Q: What chemical problem does this site pose?

A: The target, a DUF1080 domain-containing protein from the Bacteroidota/Chlorobiota group, presents strands bearing aromatic and polar side chains, bordered by loops with several acidic residues. A binder has to cover the nonpolar surfaces while accommodating the polar groups among them. All structures and outcomes here are computed rather than measured, with each effect drawn from a comparison of predicted interfaces.

Q: The binder is a helical, 64-residue minibinder, and these are the sequences.

Target: MIRSTLSPFVLALLILAGCASEEAPQAESEEAPTEAAMTAPSADNPLGNEEGALPPGWEWRFDRGSDFTIGASDTLDTWFVTMTPGWHLTTRPAGIFYHPASVGQGDFTASATIHLFDPGERNEGYGIILGGSDLQGDGQEYLYFLLRRSGEFLVKLRSGSETDELIGWTEHPAVVAWTEEAESTITNSLSVTVGGEIISFMVNDEEVATLEKADLPTDGVVGLRMNHGINVHVSDLAVTPAA

Starting binder: MLLKKLKKLRKKANRKEQAIFFYIIRQSKRNGLNEKELKKYAKKTFKKFENFFSDDMKKLIKEL

The two are predicted to dock like this:
Amino acid sequence: MIRSTLSPFVLALLILAGCASEEAPQAESEEAPTEAAMTAPSADNPLGNEEGALPPGWEWRFDRGSDFTIGASDTLDTWFVTMTPGWHLTTRPAGIFYHPASVGQGDFTASATIHLFDPGERNEGYGIILGGSDLQGDGQEYLYFLLRRSGEFLVKLRSGSETDELIGWTEHPAVVAWTEEAESTITNSLSVTVGGEIISFMVNDEEVATLEKADLPTDGVVGLRMNHGINVHVSDLAVTPAA
Amino acid sequence: MLLKKLKKLRKKANRKEQAIFFYIIRQSKRNGLNEKELKKYAKKTFKKFENFFSDDMKKLIKEL
């Protein structure tokens, strides 16, 4: 391996190192080191020192204000913890969750692998955001790409307090849906590629939609959006600049 | 085997408990744990997250 070095992907916090500043594209989310690792918790220390803790440097915003609680405690409205590789997130309220240094600019791909746990009868969206700006302010803006248990996807734009459905909930065979044969989770890999004047939306390596970029916000924060009652594990959240 | 029992308990678990079972099962697969290693790993993990499990689930875990 070539390997196993997935944990350093979180350390692509190179973005943290100033991408919120004026630094043009450098967030090299990448691949790779080593053993990958090797780094994963071992049979003898499966949780590591940082497992089970609130992910450092992450921020969040709930759609309905700040009265909701979040942390690494089971008694909170949202449980959000590092669980290598990646994070586990269980939330009652809908919101966005992001690291401010995770930024895409110009041409890039935003991607994540998301494991949805048994949603019961709930058909709530989960997925990624891109182009995030002013995320803690009244003028927040982001583009988002969601899936839900029924095997549908959605593309939507947040502009302050308003949203605009760019592509409404649409069934697509590439989206793995929840079925009674699911053992305990379903898995979907999502990506959004900004290339030139086209934004491409992919699920499990199949393009499910395209939009013209036009004036849509694509430069900015890449992160997560979870609607009400979502229970997911997220891995491989990445911003990959175009070559 | 223990992996099958863990998967069965996960289906009975609440949302936060499910995450811990998922983590155990996933790490078992990633690291190729045999039955002995999985038992040791699961025991350590259940103890670390003890405060997240309901009393009913704790009883079921003890039967593993």
């Amino acid at each position: 391996m070539i390997r196993s070095t997935l944990s350093p992907f979180v350390l692509a916090l190179l973005i943290l190192a100033g991408c919120a500043s004026e630094e043009a594209p450098q967030a090299e989310s990448e691949e790779a080191p080593t053993e990958a690792a090797m780094t994963a918790p071992s049979a003898d220390n499966p949780l590591g020192n940082e497992e089970g803790a609130l992910p450092p440097g992450w921020e969040w915003r709930f759609d309905r204000g700040s009265d909701f609680t979040i942390g690494a405690s089971d008694t909170l409205d949202t449980w959000f913890v590092t669980m290598t590789p990646g994070w586990h997130l269980t939330t009652r309220p809908a919101g966005i969750f992001y690291h401010p240094a995770s930024v895409g600019q110009g041409d890039f791909t935003a991607s994540a692998t998301i494991h949805l746990f048994d949603p019961g009868e709930r058909n709530e969206g989960y997925g990624i955001i891109l182009g995030g700006s002013d995320l803690q302010g009244d003028g927040q803006e982001y583009l988002y790409f969601l899936l839900r248990r029924s095997g549908e996807f959605l593309v939507k734009l947040r502009s302050g307090s308003e949203t605009d459905e760019l592509i409404g909930w649409t069934e697509h065979p590439a989206v793995v849906a929840w079925t009674e044969e699911a053992e305990s989770t379903i898995t979907n890999s999502l990506s959004v590629t900004v290339g030139g004047e086209i934004i491409s939306f992919m699920v499990n390596d199949e393009e499910v939609a395209t939009l013209e970029k036009a004036d849509l916000p694509t430069d900015g924060v890449v992160g997560l959006r979870m609607n009400h009652g979502i229970n997911v594990h997220v891995s491989d959240l990445a911003v990959t600049p175009a070559a | 085997m223990l992996l099958k029992k863990l998967k069965k308990l996960r289906k009975k678990a609440n949302r936060k408990e499910q995450a811990i079972f998922f983590y155990i099962i996933r790490q078992s697969k990633r690291n190729g744990l045999n039955e002995k290693e999985l038992k040791k790993y699961a025991k350590k993990t259940f103890k670390k997250f003890e405060n997240f499990f309901s009393d009913d689930m704790k009883k079921l875990i003890k039967e593993l």

Each step is compared with the parent sequence, the best design up to that point. What does the binder substitution F49H do?

A: It ranks lower. F49, in helix 3, lies against the target's G52 and M83, whereas the histidine variant cannot be placed reliably. A smaller, more polar ring probably suits that nonpolar contact less well.

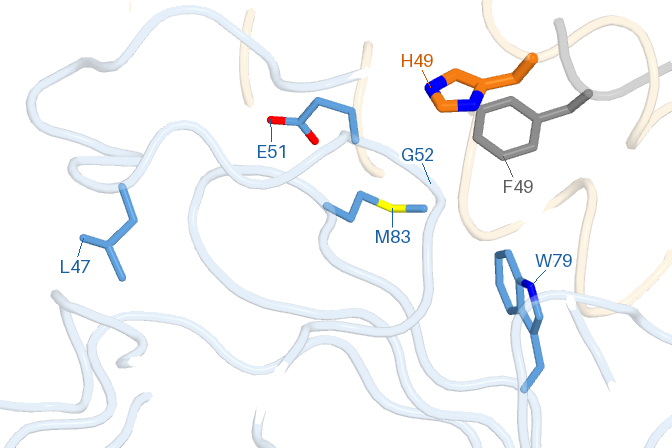
F49H is shown near target G52 and M83, with the old side chain gray, the new one orange and target residues blue. These views use one predicted model apiece and draw its polar contacts as dashes; the text counts only contacts that most of the models share.

Q: What about F22V, in helix 2?

A: The ranking is essentially unchanged, so the parent stays. F22 touches the target's H115, F117 and H233; valine keeps F117 and reaches S184. The binder repositions, losing some contacts while its R26 meets target H115 and its K48 and F49 meet target E51, which may compensate.

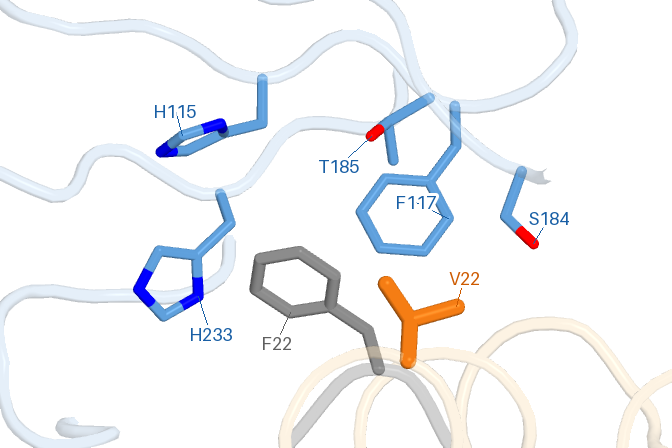
F22V is shown with target H115, F117, S184 and H233.

Q: And F22M together with R26V?

A: Predicted affinity is lower. The pair removes the ring at 22 and a helix 2 arginine that rests on target P85 and hydrogen-bonds to H233. No dependable binding geometry emerges, and the two effects cannot be separated.

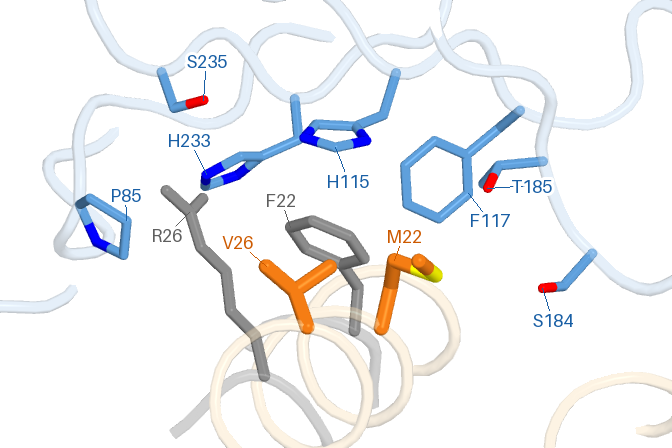
F22M and R26V are shown with target P85, H115, F117 and H233.

Q: How does F22S fare?

A: This variant is predicted to bind more weakly. Its placement is uncertain, but since valine is tolerated, the likely trouble is that small, polar serine offers too little nonpolar surface to the target's rings.

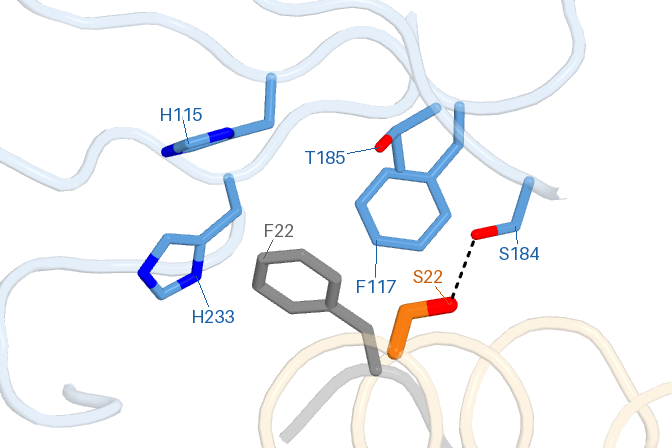
F22S is shown with target H115, F117 and H233.

Q: What happens with Y23F?

A: It ranks about level, though with doubt attached, because its position on the target is unresolved. Y23, in helix 2, leans on target M83, and phenylalanine keeps the ring without the hydroxyl. That is thin evidence for calling the hydroxyl dispensable, and tyrosine stays.

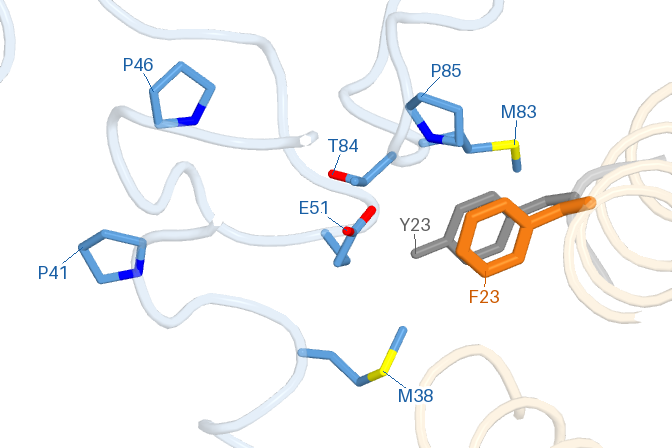
Y23F is shown with target E51, M83 and T84.

Q: What does A19E do?

A: It ranks lower. The methyl group of A19, in helix 2, nestles against target W79 and H88. Glutamate yields no trustworthy arrangement, plausibly because it brings bulk and charge into a snug space.

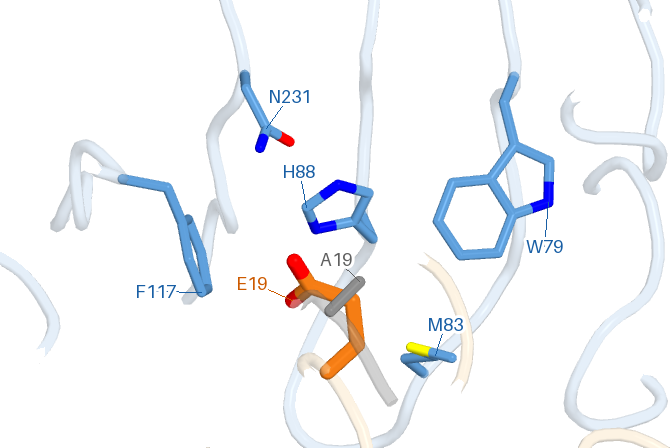
A19E is shown with target W79, M83 and H88.

Q: How about R10I with N31Y?

A: The pair is predicted to bind more tightly and enters the parent sequence. In helix 1, R10 hydrogen-bonds to target S184; isoleucine gives up that bond but touches both S184 and F117. In helix 2, N31 has no consistent partner, while tyrosine meets target P33.

The binder also moves, gaining a hydrogen bond from its Q18 to target N231 and losing others at its R15 and R26. Added nonpolar contact may explain the gain, but neither substitution can be credited alone.

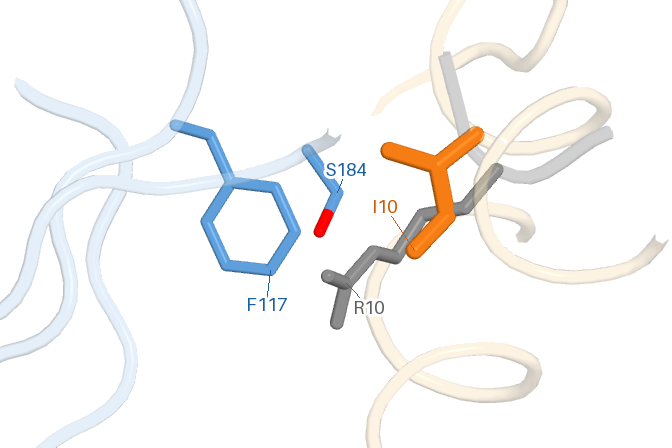
R10I is shown with target F117 and S184, with the old binder laid onto the new pose.

Q: What does F52Y bring?

A: Predicted affinity is higher, and it is carried forward. This helix 3 ring stays against target W79, and the tyrosine adds a hydrogen bond to the backbone of target G52. The hydroxyl seems to gain a polar partner without sacrificing aromatic contact.

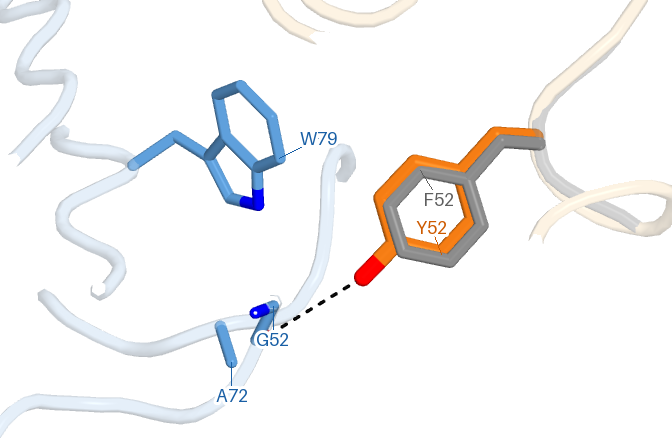
F52Y is shown with target G52, A72 and W79.

Q: And R15I?

A: That design ranks below the parent. R15, in helix 2, lies along target T90 and N231; isoleucine keeps T90 but trades N231 for W79. As the binder shifts, its K11 gains a hydrogen bond to the target backbone and its Y52 loses the one to G52. A short, branched side chain may fit this polar patch poorly.

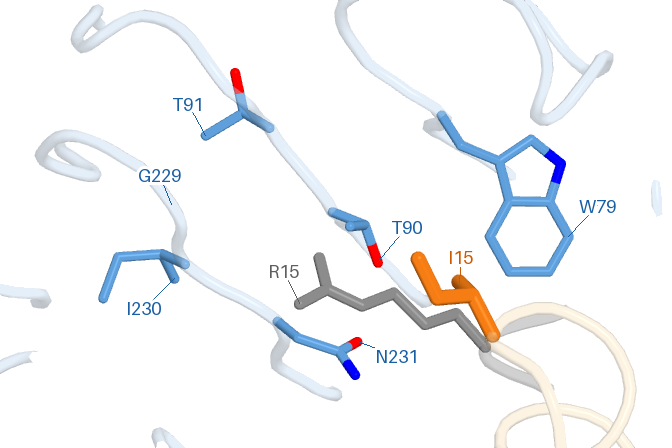
R15I is shown with target W79, T90 and N231.

Q: What comes of K16R with R30F?

A: Predicted affinity is far lower. In helix 2, K16 touches target W79 and forms a salt bridge with D74, while R30 only grazes target P85. The variant has no credible placement. Arginine preserves the charge at 16 and little contact is at stake at 30, so the old contacts do not explain so large a drop.

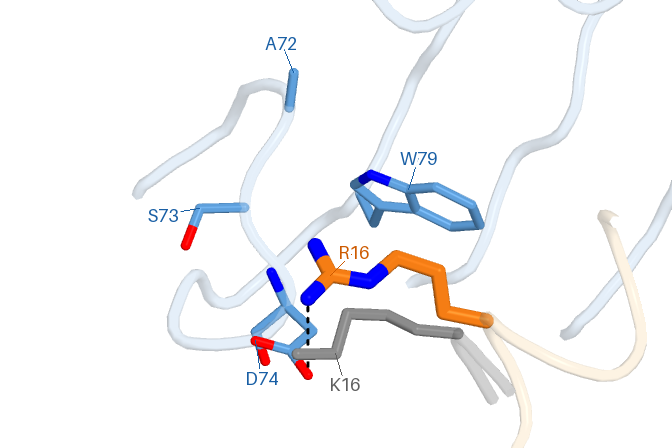
K16R is shown with target A72, S73, D74 and W79.

Q: What about A13G, in the loop between helices 1 and 2?

A: It ranks higher and is kept. Neither alanine nor glycine makes lasting contact with the target, but the binder's Y52 switches its hydrogen bond from the backbone of target G52 to that of A72. Glycine may let the loop turn more easily, though the contacts leave the cause open.

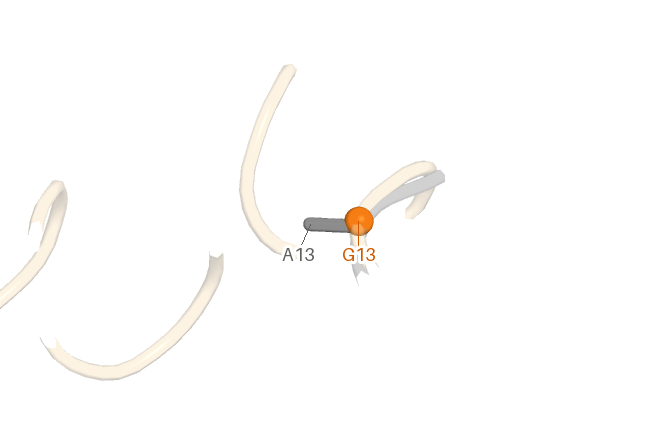
A13G is shown with no target residue close enough to be drawn.

Q: What does glycine do in A19G?

A: The design is predicted to bind much more weakly. Alanine fits against target W79 and H88, whereas glycine merely brushes M83, H88 and F117, and neighboring contacts rearrange. Removing the methyl probably leaves a gap, and glycine also tends to destabilize helices.

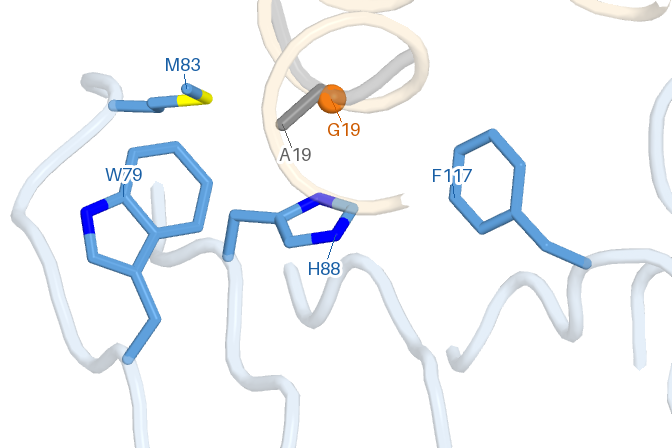
A19G is shown with target W79, M83, H88 and F117.

Q: How do R15K and K16E fare together?

A: Predicted affinity is higher, and both join the parent sequence. K15 keeps arginine's contacts with target T90 and N231, losing a hydrogen bond to the G229 backbone but also a close approach to the positive R122. E16 still touches target D74 and W79, although it loses a hydrogen bond to the D74 backbone and puts like charges together.

Elsewhere, binder Y23 gains a hydrogen bond to target E51, and binder R30 gains one to S42 plus a salt bridge with D44. These gains and the eased repulsion at 15 may outweigh the costs; nothing shows that E16 helps by itself.

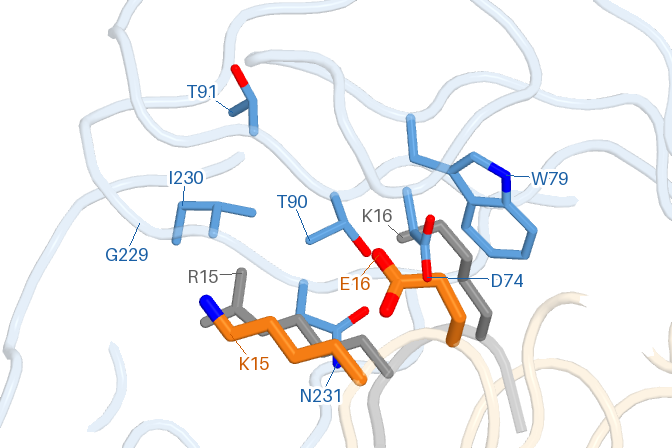
R15K and K16E are shown with target D74, W79, T90 and N231.

Q: What about A19G paired with R26H?

A: The combination ranks lower. G19 again loses the close fit to target W79 and H88. Histidine at 26 keeps target P85 but lacks the hydrogen bond that arginine now makes to H115, and contacts with target A32, E35 and M38 disappear. Since A19G alone hurts an earlier parent, histidine's share is unclear.

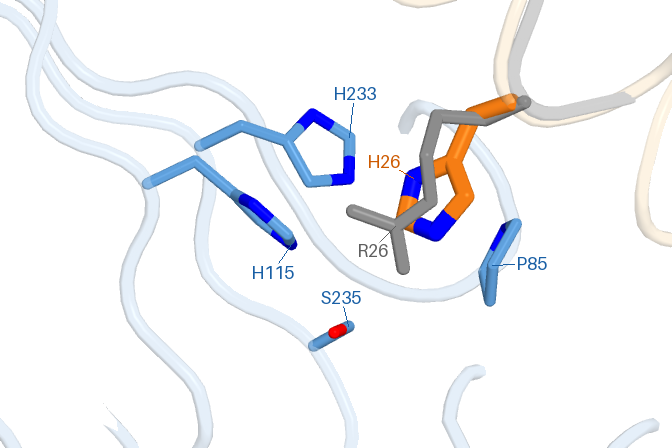
R26H is shown with target P85, H115 and H233.

Q: And A19L with R26I?

A: It is predicted to bind far more weakly, and no reliable complex emerges. Leucine may crowd target W79 and H88, while isoleucine cannot supply arginine's hydrogen bond to H115. Either or both could be responsible.

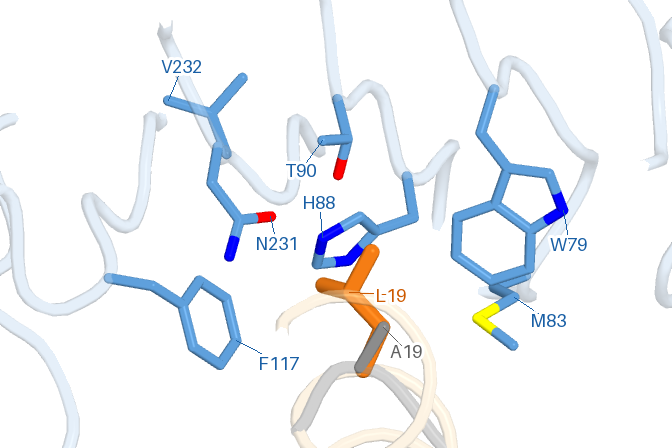
A19L is shown with target W79, H88 and F117, with the variant laid onto the earlier design's pose.

Q: Which design is best overall?

A: The one carrying R10I, A13G, R15K, K16E, N31Y and F52Y. It ranks far higher than the start, and its interface is predicted with confidence.

Final binder: MLLKKLKKLIKKGNKEEQAIFFYIIRQSKRYGLNEKELKKYAKKTFKKFENYFSDDMKKLIKEL

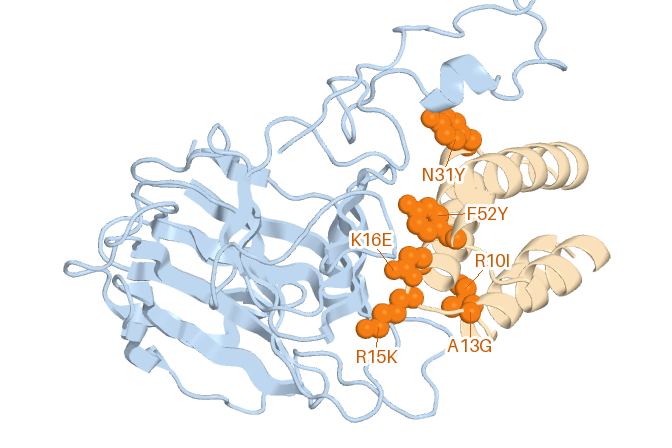
The final complex is shown with the target pale blue, the binder pale orange and side chains that differ from the start as orange spheres.

Q: What does this target want from a binder?

A: The predictions favor a nonpolar core contact from helices 2 and 3. Binder position 19 does best as alanine against target W79 and H88. Position 22 suits a nonpolar side chain by target F117, with valine about matching phenylalanine. Phenylalanine at 49 covers target G52 and M83, and tyrosine at 52 combines contact with W79 and a hydrogen bond to the target backbone.

Around that core, they favor a long, basic side chain at 15 along target T90 and N231, and glycine in the loop at 13. The best design also has Y23 bonding to target E51, R26 to H115 and R30 to D44, with I10 and Y31 covering target S184 and P33, though the evidence for these is less direct.

The predictions argue against glycine or glutamate at 19, serine at 22, histidine at 49 and isoleucine at 15. Leucine at 19 and replacements for R26 or R30 also call for caution, although they rank lower only as parts of pairs.